Student: The target is the AP complex subunit sigma.

Target sequence: MIRFLLLQNRQGKTRIAKWFVPLKDEEKRRIEEEVHKAVTSRDSKMANILEYQSHKLVYRRYAGLFFSICIESADNELAHLEAIHLFVEILDHYFDQVCELDLVFNFHKVFLILEEFVLAGELQETSKKAILERLEELDKAPE

Starting binder: MDEDLLRFLNNNLDEFENRPELYLDLAEEAGIDKEKIKELFLFAIETMRAFRRAIERGEDLEKLFRKYSRRYRRLTQ

Structure prediction before any mutation:
Amino acid sequence: MIRFLLLQNRQGKTRIAKWFVPLKDEEKRRIEEEVHKAVTSRDSKMANILEYQSHKLVYRRYAGLFFSICIESADNELAHLEAIHLFVEILDHYFDQVCELDLVFNFHKVFLILEEFVLAGELQETSKKAILERLEELDKAPE
Amino acid sequence: MDEDLLRFLNNNLDEFENRPELYLDLAEEAGIDKEKIKELFLFAIETMRAFRRAIERGEDLEKLFRKYSRRYRRLTQ
């Protein structure tokens, strides 16, 4: 189960966040700060997997952003790293080399894409083609 | 989604309305034309306000997602 996911810039601003466990706002802010510090302090040679609290944090850097997913210890780290890669590929499809501003200016599309990936903390779809087809249907749907 | 989206809106709308200079360097790095960046800013503010109002009123967001996705595509083409 995914507990949360974060897209943060290098300076520590959280651009996108999804929370799948109930947390108070002050705890969310604390987690955002702690995760940013943990992932940005790591050397590029280190594994993109670390312990966070009693769980696992997987992350990747892409386009000046840090994409982090917190998963329960029994979850598959590699599957979630591949999910980050797939998510970035989908963003690149819609934004032609996605940048930080695309996430903010078109936040509504980003949230829709995340809904195709994750439901109630579980990865839903891992096929790029299937996700793109569904998103195109939503784009073309009338009224 | 509504709680996470509302939190995004509350965290970003004030910054967009009051501190647009924070985004100018990012826009230049992204190769976005100055006139286009102004247009995108105004659109983003309009979009954020519309979504926040709809969430506060308990309205269905699906129509808003479609409406603003179509407008964004037209704006960026």

Tutor: Every structure and binding effect here is a computer prediction rather than a measurement.

Student: The first trial makes D4V, L5M, F8W and R73N in the binder. In helix 1, D4 binds the target's K18 and W19 backbone, L5 touches its F107 and F111, and F8 touches those two plus R15 and I16. R73 pairs with target D139.

Tutor: This comes out far behind the start in the prediction. M5 and W8 still reach both target phenylalanines, but V4 and N73 give up their salt bridges. Losing those charge pairs may hurt, though no substitution is tested alone.

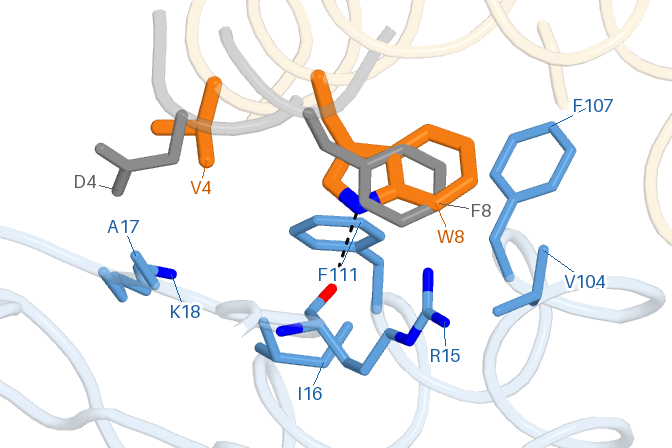
F8W and D4V near target R15, K18, F107 and F111, with old side chains gray, new ones orange and target residues blue. These views use one predicted model apiece and draw its polar contacts as dashes; the discussion ignores those that don't recur across predictions.

Student: What about F41Y, F65M and Y72N? Binder F41 touches target F105, F65 touches H108 and L112, and Y72 touches F95, F105 and N106.

Tutor: The prediction puts it level with the start, which we keep. Y41 and N72 only graze the target, and M65 retains just L112. A new hydrogen bond from binder S69 to target D139 may help compensate.

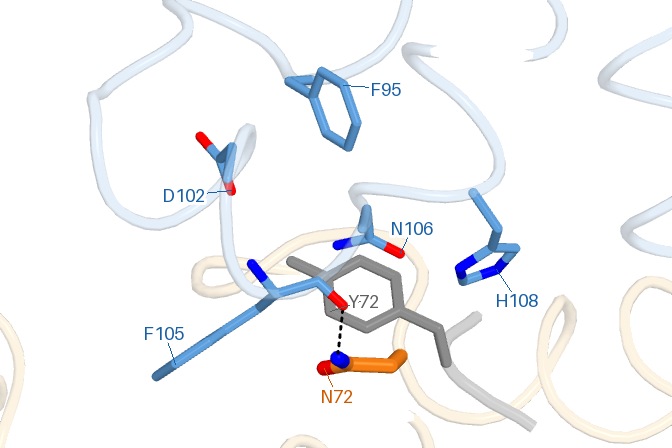
Y72N beside target F95, F105 and N106.

Student: Next is Y68N alone, in helix 4. The tyrosine lies against target H108 and hydrogen-bonds to it through its backbone.

Tutor: It comes out behind in the prediction. N68 has no lasting contact with the target, suggesting that the larger ring helps hold this helix against H108.

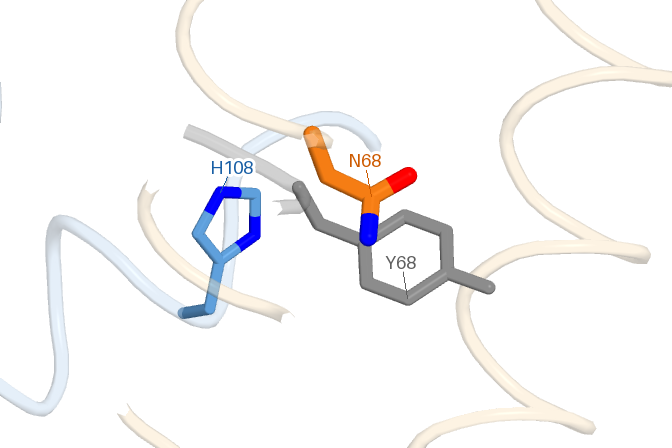
Y68N beside target H108.

Student: And E15M, Y23Q, A30K and M48E? Binder E15 and Y23 make polar contacts with target R15, A30 grazes C99, and M48 touches F107.

Tutor: Far behind in the prediction, with no reliable placement of the binder, so new contacts cannot be read. Removing two partners of target R15 and putting a charge near F107 are both plausible causes.

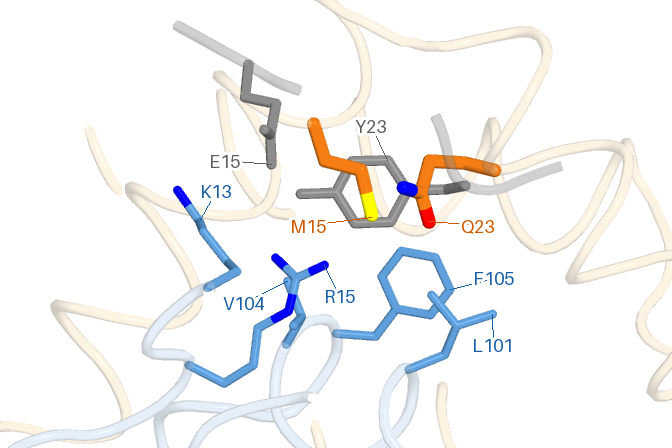
E15M and Y23Q, overlaid on the earlier design's pose, near target K13, R15, L101 and F105.

Student: How does E62D fare? This helix 4 glutamate has no persistent target contact.

Tutor: It comes out even in the prediction, so the start remains the best design so far. D62 also stays clear of the target, which probably explains why shortening the acid matters little.

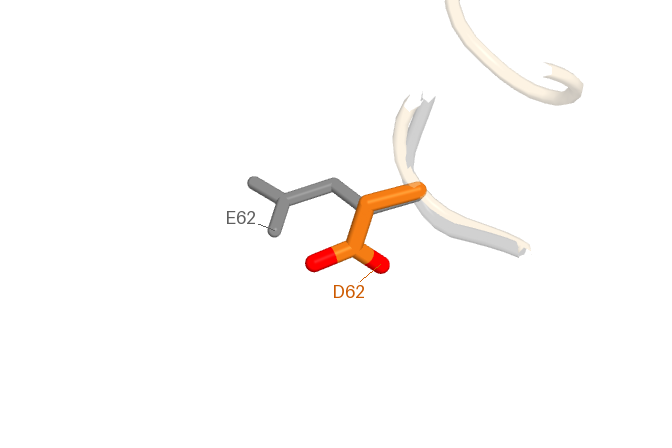
E62D, with no target residue close enough to be drawn.

Student: Now L5E, Y23F, F43T and F65H. Binder L5 touches target F107 and F111, Y23 hydrogen-bonds to R15, F43 grazes H108, and F65 touches H108 and L112.

Tutor: This comes out ahead in the prediction, and all four carry forward. E5 still lies against both target phenylalanines and adds a hydrogen bond to H108. F23 meets target L101 and F105, T43 meets F105, and H65 meets N106, H108 and K109. Greasier coverage of L101 and polar partners for H108 may both help, but the credit cannot be divided.

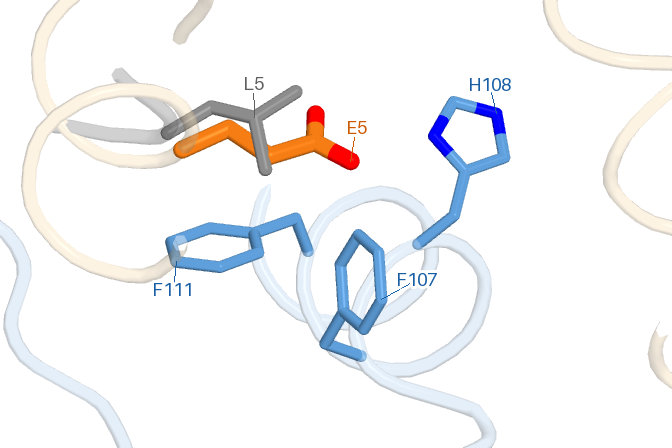
L5E beside target F107, H108 and F111.

Student: From that design, what does F16E do? The phenylalanine, in helix 1, rests on target V104.

Tutor: The prediction places it behind. E16 hardly reaches V104, and a carboxylate is probably a poor substitute for a ring beside that nonpolar side chain.

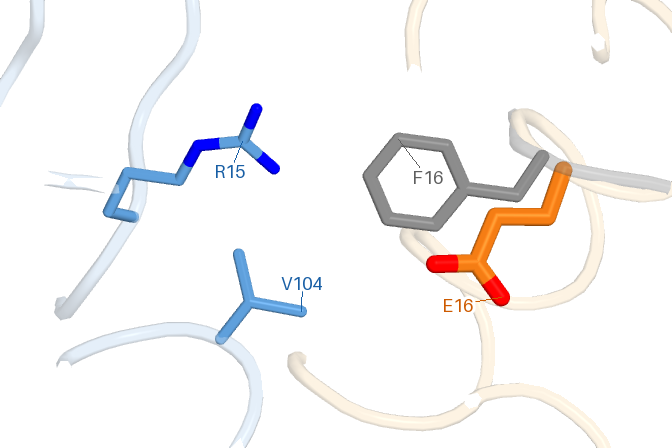
F16E near target R15 and V104.

Student: Then I32Q, in the binder loop after helix 2, where isoleucine touches target L101.

Tutor: It comes out ahead in the prediction and joins the best design so far. Q32 still touches L101, and binder Y72 gains a hydrogen bond to the target's D102 backbone. That bond also appears with F16E, so the contacts don't readily explain the gain.

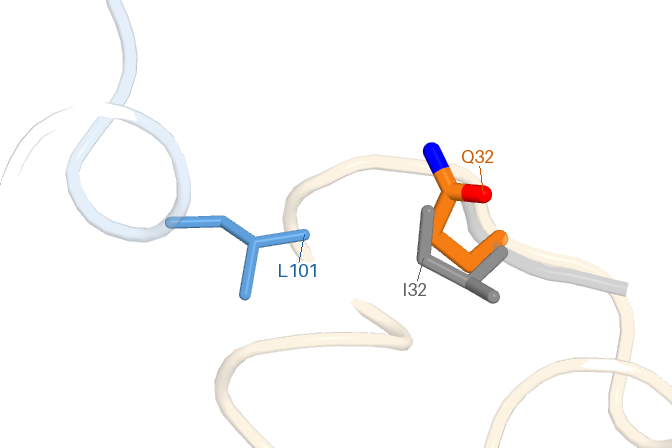
I32Q beside target L101.

Student: Next come E5S, F23K and A30I. Binder E5 contacts target F107, H108 and F111, F23 covers L101 and F105, and A30 touches L101.

Tutor: Together they fall far behind in the prediction. I30 still touches target L101, but S5 only brushes F111 and K23 loses its contacts. A short serine and a charged lysine probably leave the target's hydrophobic surface poorly covered.

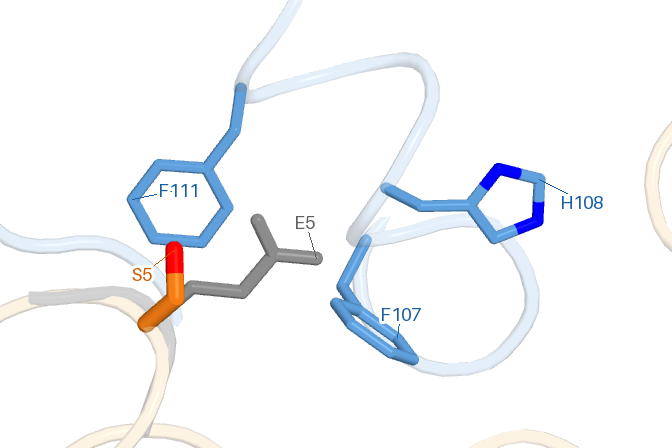
E5S beside target F107, H108 and F111.

Student: What of E5L, F16Q and L40F? Binder E5 has those same partners, F16 touches target V104, and L40 in helix 3 touches F105.

Tutor: In the prediction this lands far behind. L5 keeps the target phenylalanines but lacks the H108 bond, Q16 leaves V104, and F40 stays on F105. Binder F23 also slips off target L101. As with F16E, a polar residue at 16 may be part of the cost.

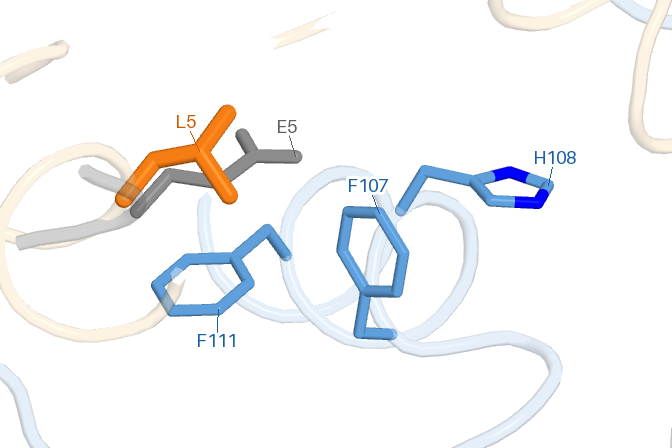
E5L beside target F107, H108 and F111.

Student: Now E5D, R7E and L40W. Binder E5 and L40 sit as before, while R7 forms salt bridges with target D25 and E32, close to the positive K28 and R29.

Tutor: It comes out far behind in the prediction. E7 pairs with target K28 and R29 but faces the acidic D25. D5 trades target F107 and H108 for K18, near the acidic E115, and W40 stays on F105. Binder E3 and D4 lose their salt bridges, so the new pairs seem to displace existing ones.

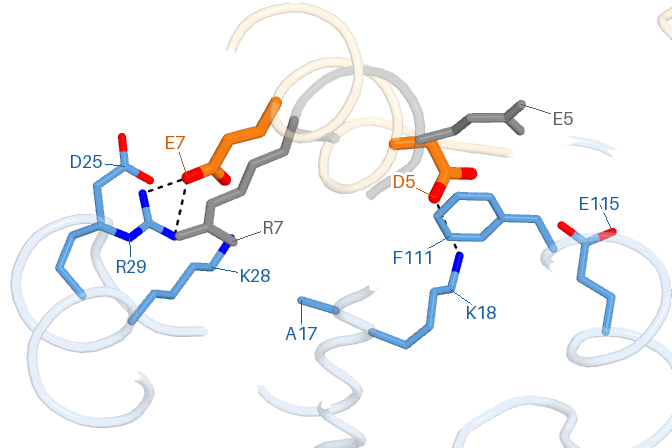
R7E and E5D among target K18, D25, K28, R29, F111 and E115.

Student: And E5L with N11R, L26I and H65Y? Binder E5 bonds to target H108, N11 grazes K13 and R29, L26 touches E100 and L101, and H65 touches N106, H108 and K109.

Tutor: The prediction leaves it far behind. R11 pairs with target E32 but sits near the positive R29, and I26 shifts to L101 and F105. L5 lacks the H108 bond, while Y65 retains only H108. Thinner contact around that target histidine could contribute, as could charge repulsion.

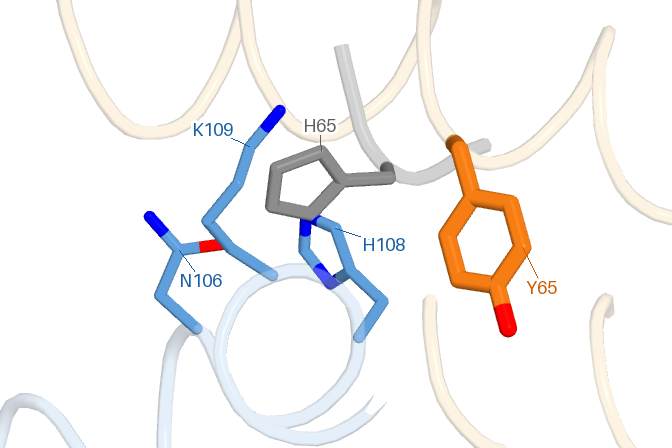
H65Y beside target N106, H108 and K109.

Student: What about A27Y alone? This helix 2 alanine only just reaches target L101.

Tutor: That comes out far behind in the prediction. Y27 does rest on L101, but binder L26 and Q32 lose that contact, and F23 loses target F105. The bulky ring probably pushes its neighbours off the surface.

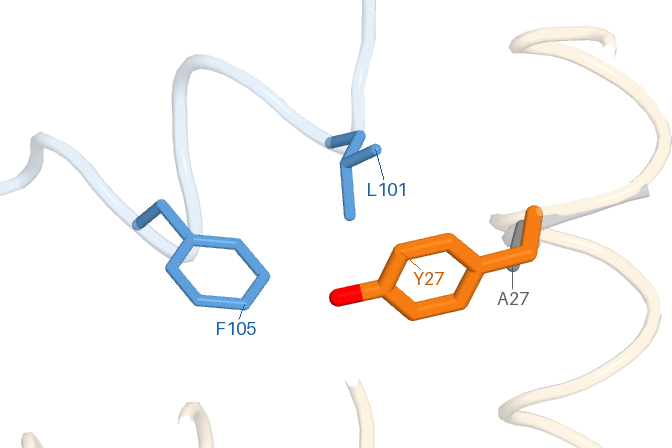
A27Y near target L101 and F105.

Student: Next are D4N, A44R, L61F and R70M. Binder D4 binds target K18 and the W19 backbone, A44 touches F105, L61 touches H108, and R70 has no stable partner.

Tutor: The set finishes far behind in the prediction. N4 keeps the W19 bond but loses the salt bridge. R44 bonds to the target's F105 backbone, F61 adds F107, and M70 remains free. Binder Q32, T43 and F51 lose contacts, so crowding by the larger residues may add to the cost of the missing charge.

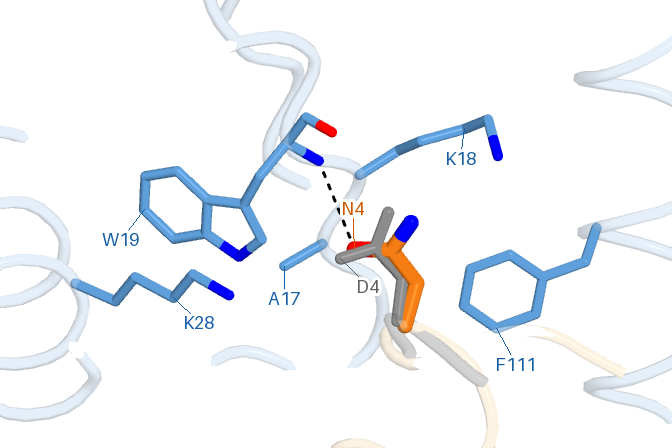
D4N near target K18, W19 and F111.

Student: How about M1N, E29D and T47M? Binder M1 now has no firm contact, E29 lies near the like-charged target E100, and T47 in helix 3 touches F107.

Tutor: These come out ahead in the prediction, and all three enter the best design so far. M47 spans target F105 and F107, D29 withdraws from E100, and N1 grazes K18 and E115. Fuller hydrophobic contact and less repulsion are both reasonable explanations, though neither is isolated.

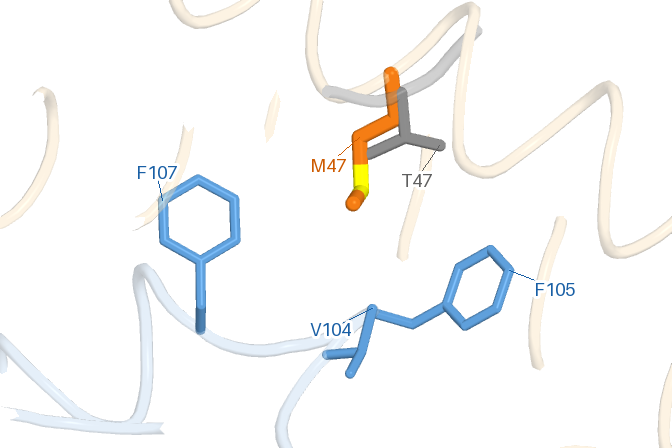
T47M beside target V104, F105 and F107.

Student: Then E5R, E15H, L26Q and M48L. Binder E5 touches target F107 and F111 and bonds to H108. E15 pairs with target K13 and R15, L26 touches E100 and L101, and M48 grazes V104.

Tutor: The variant comes out behind in the prediction. R5 pairs with target E115 but nears K18 and leaves F107 and H108. H15 loses both salt bridges, and L48 still grazes target V104. Q26 detaches, and binder F23, A30 and Q32 also leave target L101, an uncovering that may matter alongside the lost charge pairs.

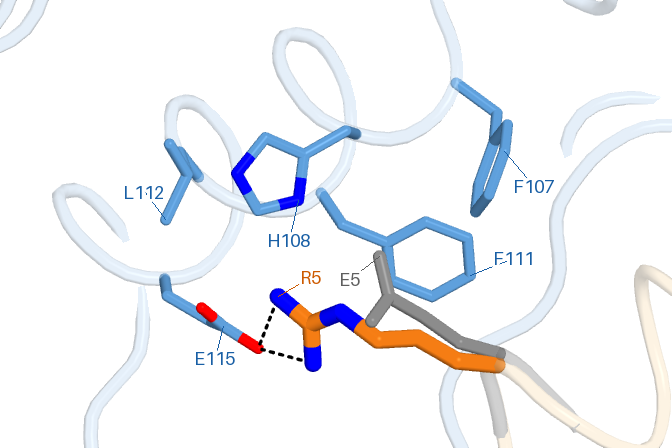
E5R near target F107, H108, F111 and E115.

Student: And N1Q? The binder's terminal asparagine lightly brushes target K18 and E115.

Tutor: The prediction shows a tie, so N1 stays. Q1 brushes the same residues, and a slightly longer amide at the chain's tip probably changes little.

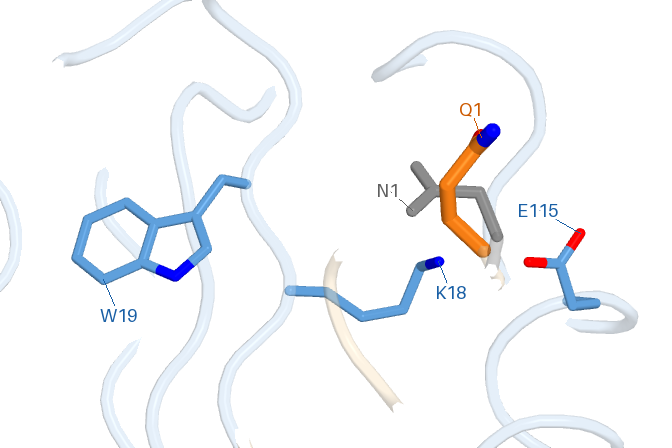
N1Q near target K18, W19 and E115.

Student: Which design is best overall?

Tutor: The one carrying M1N, L5E, Y23F, E29D, I32Q, F43T, T47M and F65H. It comes out far ahead of the start in the prediction, with a confidently modelled interface.

Final binder: NDEDELRFLNNNLDEFENRPELFLDLAEDAGQDKEKIKELFLTAIEMMRAFRRAIERGEDLEKLHRKYSRRYRRLTQ

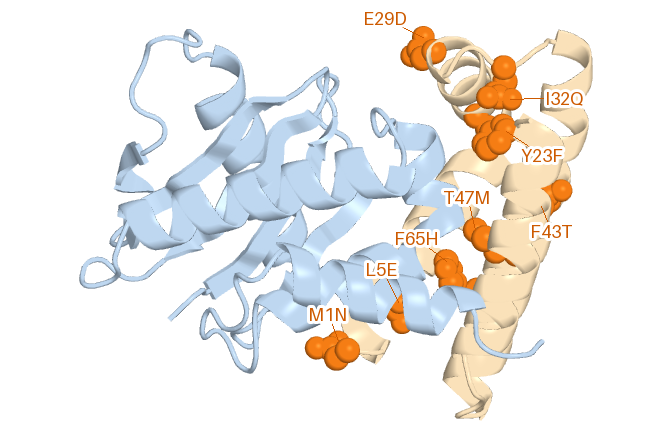
The whole final complex, with the target pale blue, the binder pale orange and side chains that differ from the start as orange spheres.

Student: So what does this target want from a binder?

Tutor: The predictions favor close-fitting, mostly nonpolar cover for target L101, V104, F105 and F107. Binder F8, L9, F23, L26, L40, M47, F51 and Y72 supply much of it, with small alanines at 30 and 44. Single substitutions support keeping rings at binder positions 16 and 68, a small residue at 27 and glutamine at 32.

Around that patch, they favor matched polar groups: binder E3 for target K28, D4 for K18, R7 for D25 and E32, and E15 for K13 and R15. Binder E5 and H65 appear to suit target H108, although these polar preferences rest on combined substitutions.

They argue against bulk that displaces neighbours from target L101, charges on the hydrophobic patch, and new salt bridges that cost existing ones.